# Nanobody mutations at a replication protein A OB fold

The starting design was a 119-residue nanobody (VHH), modelled against an OB fold domain-containing protein from Arachis hypogaea, annotated as replication protein A 70 kDa DNA-binding subunit B/D.

Target: MPHPFDMISKMHPPREAWKLKVRVLRPCVVPSFGNHEVPNSIEMILLDEHCEKIQATVKKQLLNRFRDHIVEGQVYRMAYFTVVSNHGSYRVTSHEFKLVFLHQTTVIAVDEDVIPKT

Starting nanobody: QVQLAETGGGLVQPGGARTLSCAASESSSRIYAMGWYRQAPGKPRELVAEIDKNGNTLYGDSLKGRFTISRDNAANTVNLQMNNLAPEDTALYYCNAERIRRRSDYNYWGQGTQVTVSS

Structure prediction before any mutation:
Amino acid sequence: MPHPFDMISKMHPPREAWKLKVRVLRPCVVPSFGNHEVPNSIEMILLDEHCEKIQATVKKQLLNRFRDHIVEGQVYRMAYFTVVSNHGSYRVTSHEFKLVFLHQTTVIAVDEDVIPKT
Amino acid sequence: QVQLAETGGGLVQPGGARTLSCAASESSSRIYAMGWYRQAPGKPRELVAEIDKNGNTLYGDSLKGRFTISRDNAANTVNLQMNNLAPEDTALYYCNAERIRRRSDYNYWGQGTQVTVSS
Repeated sequence: MPHPFDMISKMHPPREAWKLKVRVLRPCVVPSFGNHEVPNSIEMILLDEHCEKIQATVKKQLLNRFRDHIVEGQVYRMAYFTVVSNHGSYRVTSHEFKLVFLHQTTVIAVDEDVIPKT
Repeated sequence: QVQLAETGGGLVQPGGARTLSCAASESSSRIYAMGWYRQAPGKPRELVAEIDKNGNTLYGDSLKGRFTISRDNAANTVNLQMNNLAPEDTALYYCNAERIRRRSDYNYWGQGTQVTVSS
């Protein structure tokens, strides 16, 4: 039977219809440049059952929608992302790409123990 | 255990339309998502469409907006409206149901319904 979740190692642009089962590591609210009391983004690392990691970003416009649903160490079923080059000053994974959340991105908590905690 | 009954397959001419339907044996409250996969001869099974219990949809990349999935939770049924069918859509179409509130992932599959696009 086909595997229901995509592998992080296989992710690539321009496809957006990715379905992942992942643990959230080190979620961090990054403040706006020039005004540290105004949040700019959430940055996190997603880890799949194959021990692959990818950085993911929630941009400012979507913060209120996702902020309370992203808990460190929790496993999620997530779907729909833009995939972009991991080309920036804050690179914390070796993956060629990073993920950006979309307004249609879904995030649902999953009761799963097979994904590594680190 | 969930049993899935597919209907709506058959022969259709190019440019035609067809609706596939899938009924689940259990309440949709125990099933997180339902959807359709297809497999053409000699090719891997691929996602066509999925709809979750909240109405969020996920479509395979190859569909070019021609297919629409909908879910009737009261009837435990999902429907796939397929428009502007082409020979490349010829495949065995499988209904799928997913549970995610268990320690292991469970995917339930129908027996498949054949759609053949031929003049």

Numbering runs sequentially along each chain. Nothing was measured in the lab: every structure and every effect on binding was computed.

The nanobody set E50 (CDR2) and E98 (CDR3) against target K19 and R77, two basic strand residues. Its Y32 (CDR1) and I100 (CDR3) lay against target I108 and R77/V110 respectively, while L58 (CDR2) covered target A17, K19 and Y80. Framework R45 and W109 met the target's N-terminus, and D61 paired with target R15.

Each round mutated the incumbent, the best design so far. Residues below belong to the nanobody unless labelled as the target's.

## Round 1

When N107I was introduced, predicted binding was essentially unchanged. N107 in CDR3 had rested on target P4. Isoleucine could plausibly suit a proline ring, but the variant had no reliable pose to inspect. The incumbent stayed.

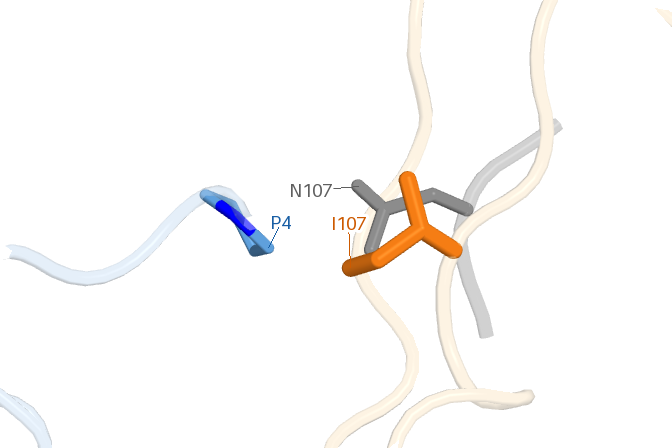
N107I beside target P4, with the old side chain gray, the new one orange and target residues blue. Dashes in these pictures mark polar contacts in a single prediction; the text follows the consensus of the predictions, so the two can differ.

## Round 2

In predicted binding, Y32E+N56D+E98N+R102W was a step backward. It replaced the ring on target I108, the asparagine on target T106 and the acid bridging target K19 and R77. Losing that charge may have mattered, but no dependable pose emerged.

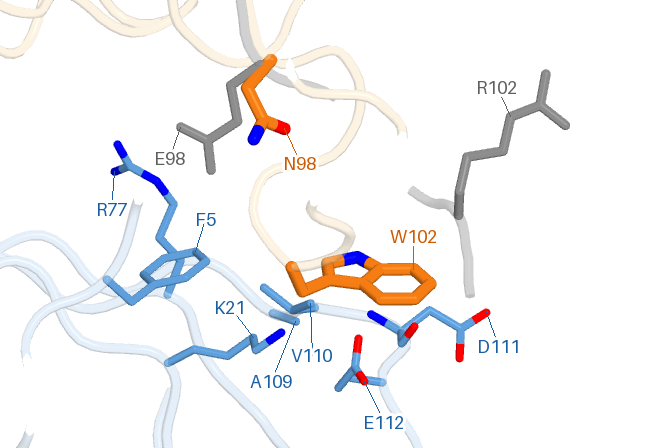
R102W and E98N near target R77, V110 and D111.

## Round 3

The computed effect of A33D on binding was detrimental. A33 in CDR1 had only grazed target R77. An acid beside arginine looks attractive, and with the variant's placement uncertain, the contacts did not explain the loss.

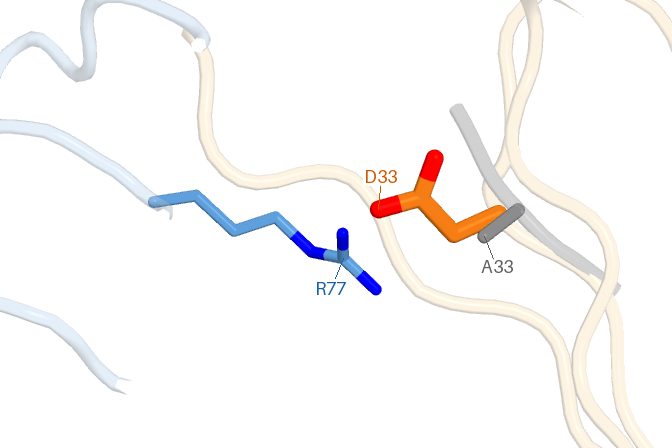
A33D beside target R77.

## Round 4

According to the prediction, Y106I bound far better, and it became the incumbent. Neither residue at this CDR3 position held a steady target contact, but the nanobody shifted. Y37 gained a hydrogen bond to the backbone of target P4, D61 gained one to target H12, and I100 reached target I108. N56 left target T106, Y59 lost its backbone bond to target Y80, and W109 left target M1. The benefit was presumably indirect, perhaps through the shape of CDR3.

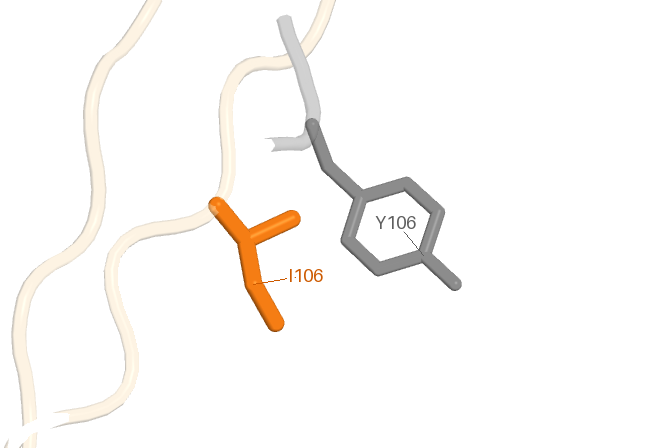
Y106I, with no target residue close enough to draw.

## Round 5

With L58F, predicted binding weakened sharply. The ring kept leucine's contacts with target A17, K19 and Y80 and added target A79. However, the pose moved, pulling Y37 off target P4 and costing E50 its packing on target K19. The extra bulk seemed to be accommodated at the expense of other contacts.

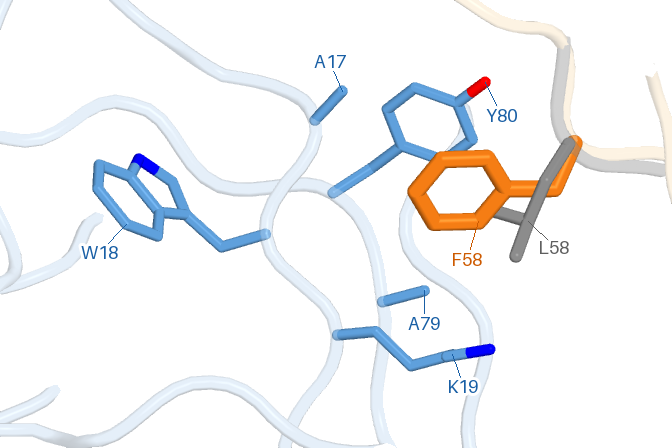
L58F among target A17, K19, A79 and Y80.

## Round 6

D52L was a predicted step down from the incumbent. D52 in CDR2 had no stable partner, and leucine only brushed target R77 and T106. Y37 gained a hydrogen bond to target K19, while D61 lost its bond to target H12. Removing an acid near a basic patch may have cost more than such slight contact repaid.

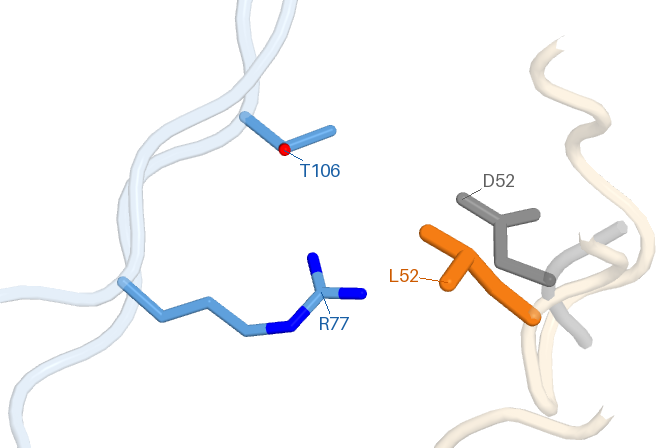
D52L near target R77 and T106.

## Round 7

The effect of Y32F+D52F+E98D+N107D on modelled binding was strongly detrimental, and no trustworthy pose remained. Aspartate kept E98's charge but had less reach toward target K19 and R77. That was one possible cause among four inseparable changes.

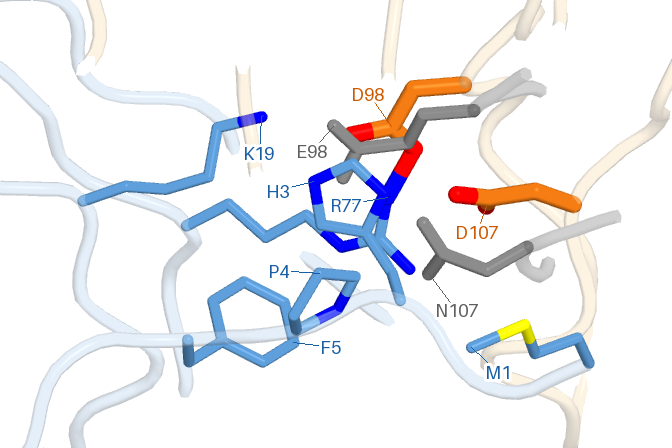
E98D and N107D with target P4, K19 and R77.

## Round 8

Y32R+N56L+T57V+D105E was predicted to bind far worse than the incumbent. The original residues had touched target R77 and I108 (Y32), Y80 (N56 and T57) and V110 (D105). Arginine at 32 might have been repelled by target R77, though the model could not place the variant convincingly.

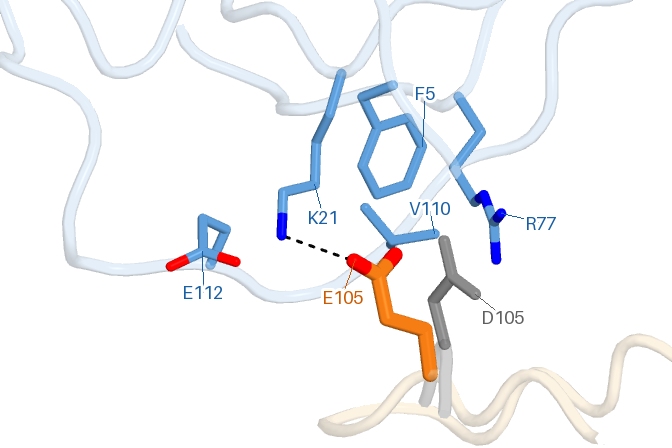
D105E near target F5, R77 and V110.

## Round 9

Introducing L58F+Y59R+E98T+N107S greatly weakened predicted binding and left the pose unresolved. It combined the phenylalanine that had been costly alone with removal of the acid facing target K19 and R77. Either could have contributed.

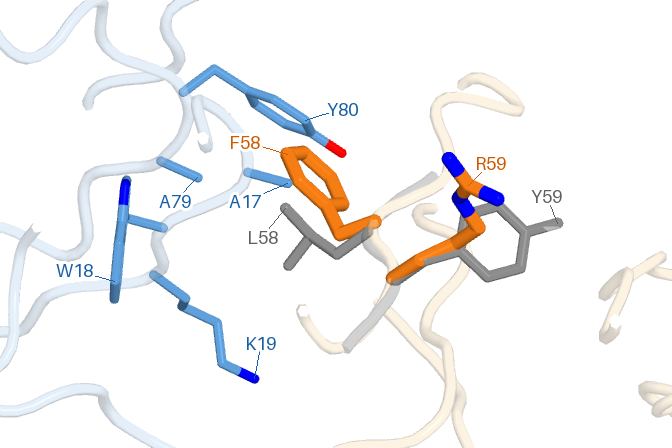
L58F and Y59R near target A17, K19 and Y80.

## Round 10

In computed binding, A33E+L58A+R103K+D105L was neither a gain nor a loss, so the incumbent stayed. E33 formed salt bridges with target K19 and R77, which alanine could not. L105 extended from target V110 to F5 and R77. K103 preserved arginine's bonds to target Q74 and the D111 backbone.

Against this, A58 retained only glancing contact with target A17 and Y80, E50 lost its bridge to target R77, and Y37 lost its bond to target P4. Gains and losses may have cancelled.

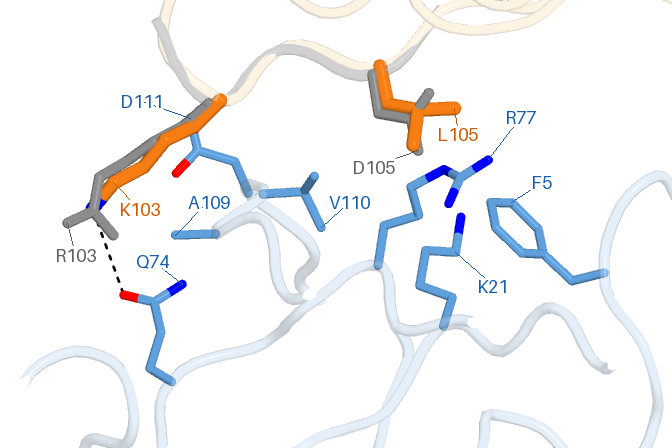
R103K and D105L with target F5, Q74, V110 and D111.

## Round 11

Y32H+E98F+R103L+D105E had a severely unfavorable effect on predicted binding. Hydrophobic side chains replaced E98, which had bridged target K19 and R77, and R103, which had hydrogen-bonded to target Q74. Neither replacement could supply those polar interactions, although no credible pose was available to confirm the cause.

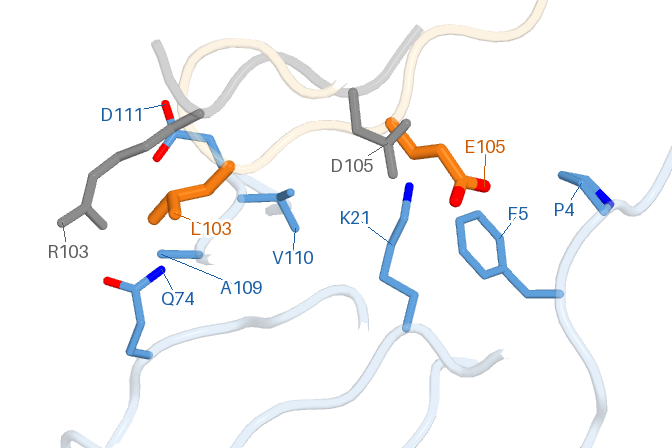
R103L and D105E near target F5, Q74, V110 and D111.

## Round 12

According to the prediction, D52L+N54D+D105Y+N107D bound better, and all four mutations were carried forward. Y105 lay against target F5 as well as V110, a nonpolar pair that should suit a ring better than aspartate. D107 stayed on target P4, L52 skimmed target T106, and D54 made no lasting contact.

The pose shifted: Y37 traded its hydrogen bond from target P4 to K19, L58 reached target Q104, D61 bonded to the target's E16 backbone, and T57 lost its bond to target Y80. D52L had been unfavorable alone, so the other changes apparently offset it or altered its setting. None could be credited individually.

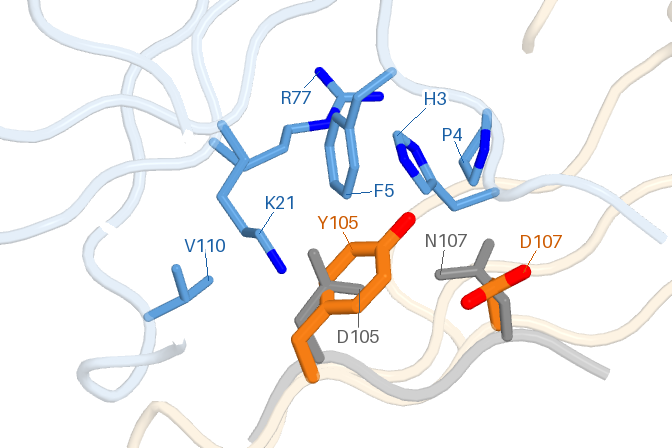
D105Y and N107D with target P4, F5 and V110.

## Round 13

When I100V+R102K+R103I+Y105P went into the new incumbent, predicted binding fell steeply, with no settled pose. All four lay in CDR3, which had covered target F5 and I108 through D111. Smaller residues at 100 and 105 probably reduced that cover, and I103 had no polar side chain for target Q74.

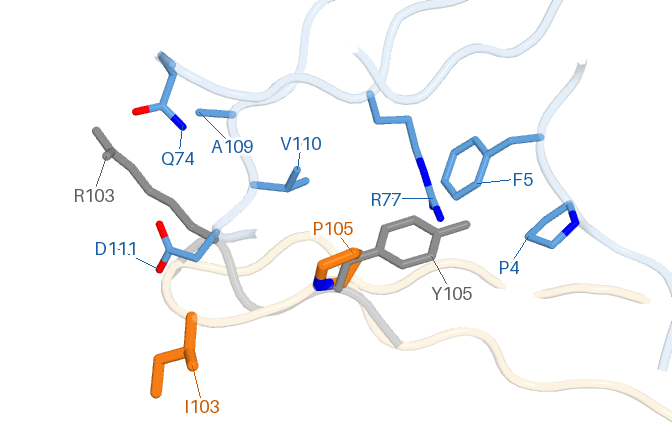
R103I and Y105P near target F5, Q74, V110 and D111.

## Round 14

In modelled binding, Y32E+L58K+R102Y+R103S was a large step backward. Charges replaced the residues lying on target I108 (Y32) and Y80 (L58), and serine lacked R103's length along target A109 to D111. These remained suspects only, since the binding mode was undetermined.

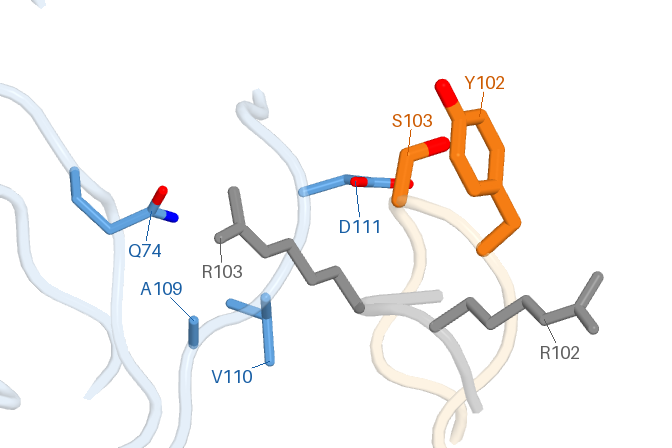
R103S and R102Y near target Q74, A109, V110 and D111.

## Round 15

The predicted effect of Y32F+L58Y+R103S+Y105E was strongly detrimental. In a shifted pose, F32 moved from target R77 and I108 to Y80 and T106, and Y58 hydrogen-bonded to target Q104. E105 left target F5 and V110 to bridge target R77, while E50 lost its own bridge there. S103 gave up the bonds to target Q74 and D111. The new polar contacts apparently could not replace the original CDR3 grip.

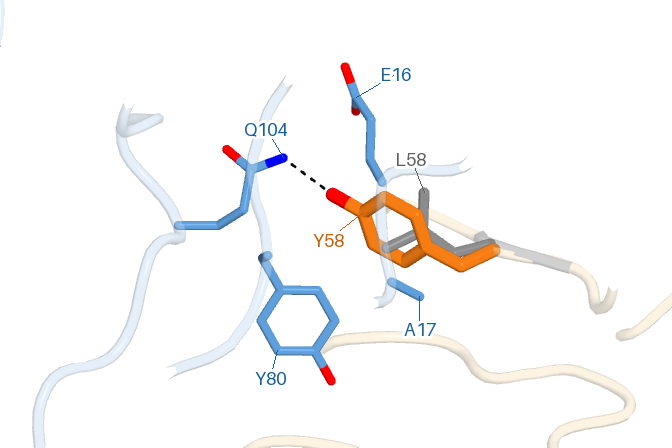
L58Y with target E16, A17, Y80 and Q104.

## Round 16

E50I+Y59M+I100V+Y105L was predicted to bind much worse than the incumbent. Isoleucine removed one of the two acids paired with target K19 and R77, and smaller residues replaced those on target I108, V110 and F5. Lacking a clear pose, these effects could not be separated.

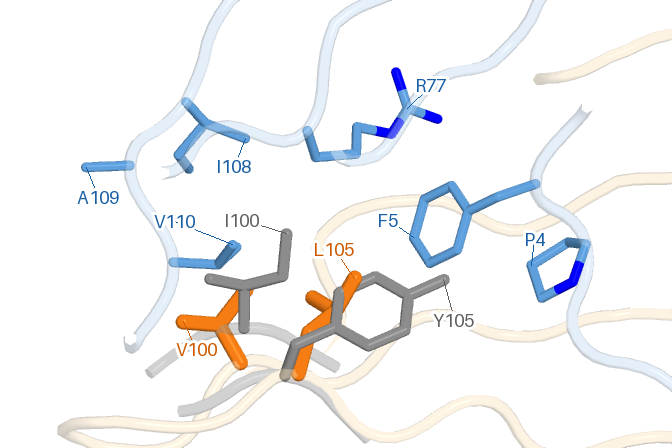
Y105L and I100V near target F5, I108 and V110.

## Round 17

With Y32M+E50V+R102N+D107I, computed binding weakened greatly and the model found no firm placement. Valine could not reproduce E50's salt bridges to target K19 and R77. This again suggested a need for the acid, although the residues on target I108 and P4 had also changed.

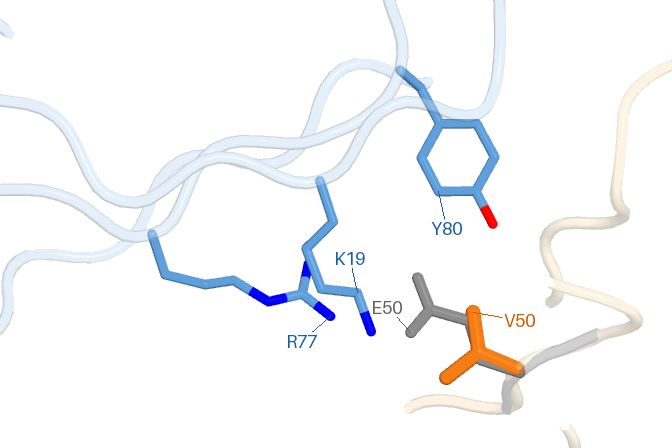
E50V near target K19, R77 and Y80.

## Round 18

E98W was a major predicted setback. Tryptophan spread over target K19, R77, A79, Y80 and T106 but could not form glutamate's salt bridges. The nanobody shifted, Y32 left target R77 and I108, and E50 lost its bridge to target R77, although D107 gained one. This single mutation suggested that charge and fit mattered more here than contact area.

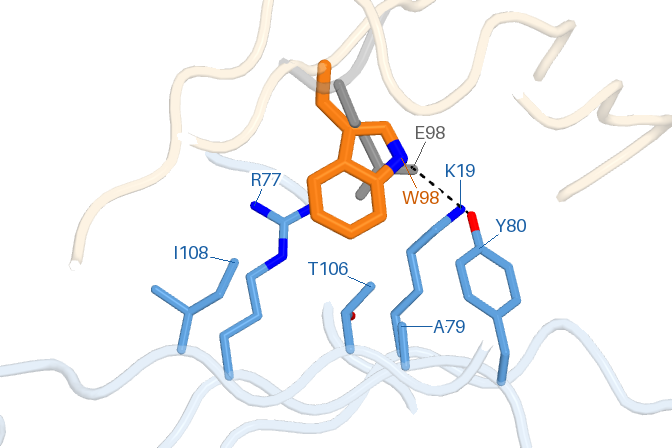
E98W among target K19, R77, A79, Y80 and T106.

## Round 19

The effect of Y32R+L58H+R103K+D107Y on predicted binding was highly unfavorable. R32 lost tyrosine's hold on target R77 and I108, H58 lay on target A17 and Y80, and Y107 left target P4 to hydrogen-bond with target R77. E50's bridge to that arginine disappeared. K103 only grazed target I108 and A109. Lysine had kept arginine's contacts in round 10, so their loss here probably reflected the shifted pose.

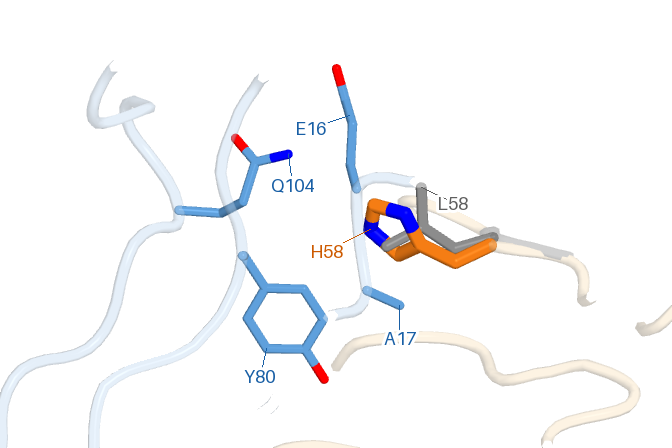
L58H with target E16, A17, Y80 and Q104.

## Final design

The best design came from round 12 and carried D52L+N54D+D105Y+Y106I+N107D. It was predicted to bind far better than the start, with a moderately confident interface.

Final nanobody: QVQLAETGGGLVQPGGARTLSCAASESSSRIYAMGWYRQAPGKPRELVAEILKDGNTLYGDSLKGRFTISRDNAANTVNLQMNNLAPEDTALYYCNAERIRRRSYIDYWGQGTQVTVSS

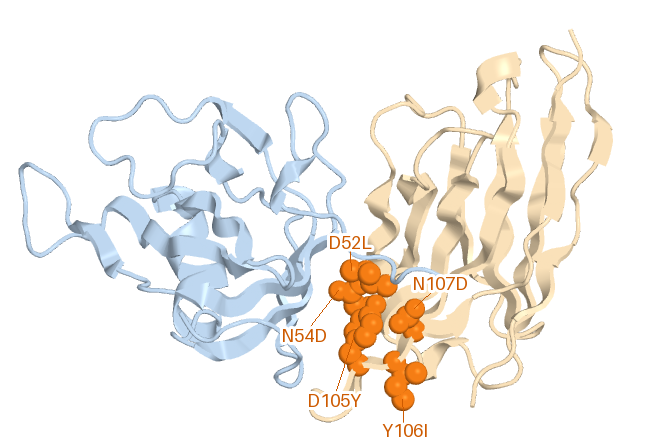
The final complex, with the target pale blue, the nanobody pale orange and side chains that differ from the start as orange spheres.

## What the target wants

The predictions favored glutamates at nanobody positions 50 and 98, facing target K19 and R77. Every variant replacing either fared worse, though only position 98 was tested alone.

Around those charges, they favored nonpolar cover: Y32 and I100 on target I108, I100 and Y105 on target V110, and Y105 on target F5. A long basic residue at 103 could lie along target A109 to D111 and bond to target Q74. Leucine suited position 58, against target Y80. Framework Y37, R45 and W109, with D107, held the target's N-terminus, and D61 held the target's R15 to A17 loop. Isoleucine was strongly preferred to tyrosine at 106, despite making no steady contact.

The predictions argued against aromatic bulk at 58 or 98, aspartate at 33, and D52L on its own. Charges at 32 and short or hydrophobic residues at 103 also fared poorly, but only in combinations. New contacts were generally not favored when they displaced the glutamates' salt bridges or pulled CDR3 away from target V110.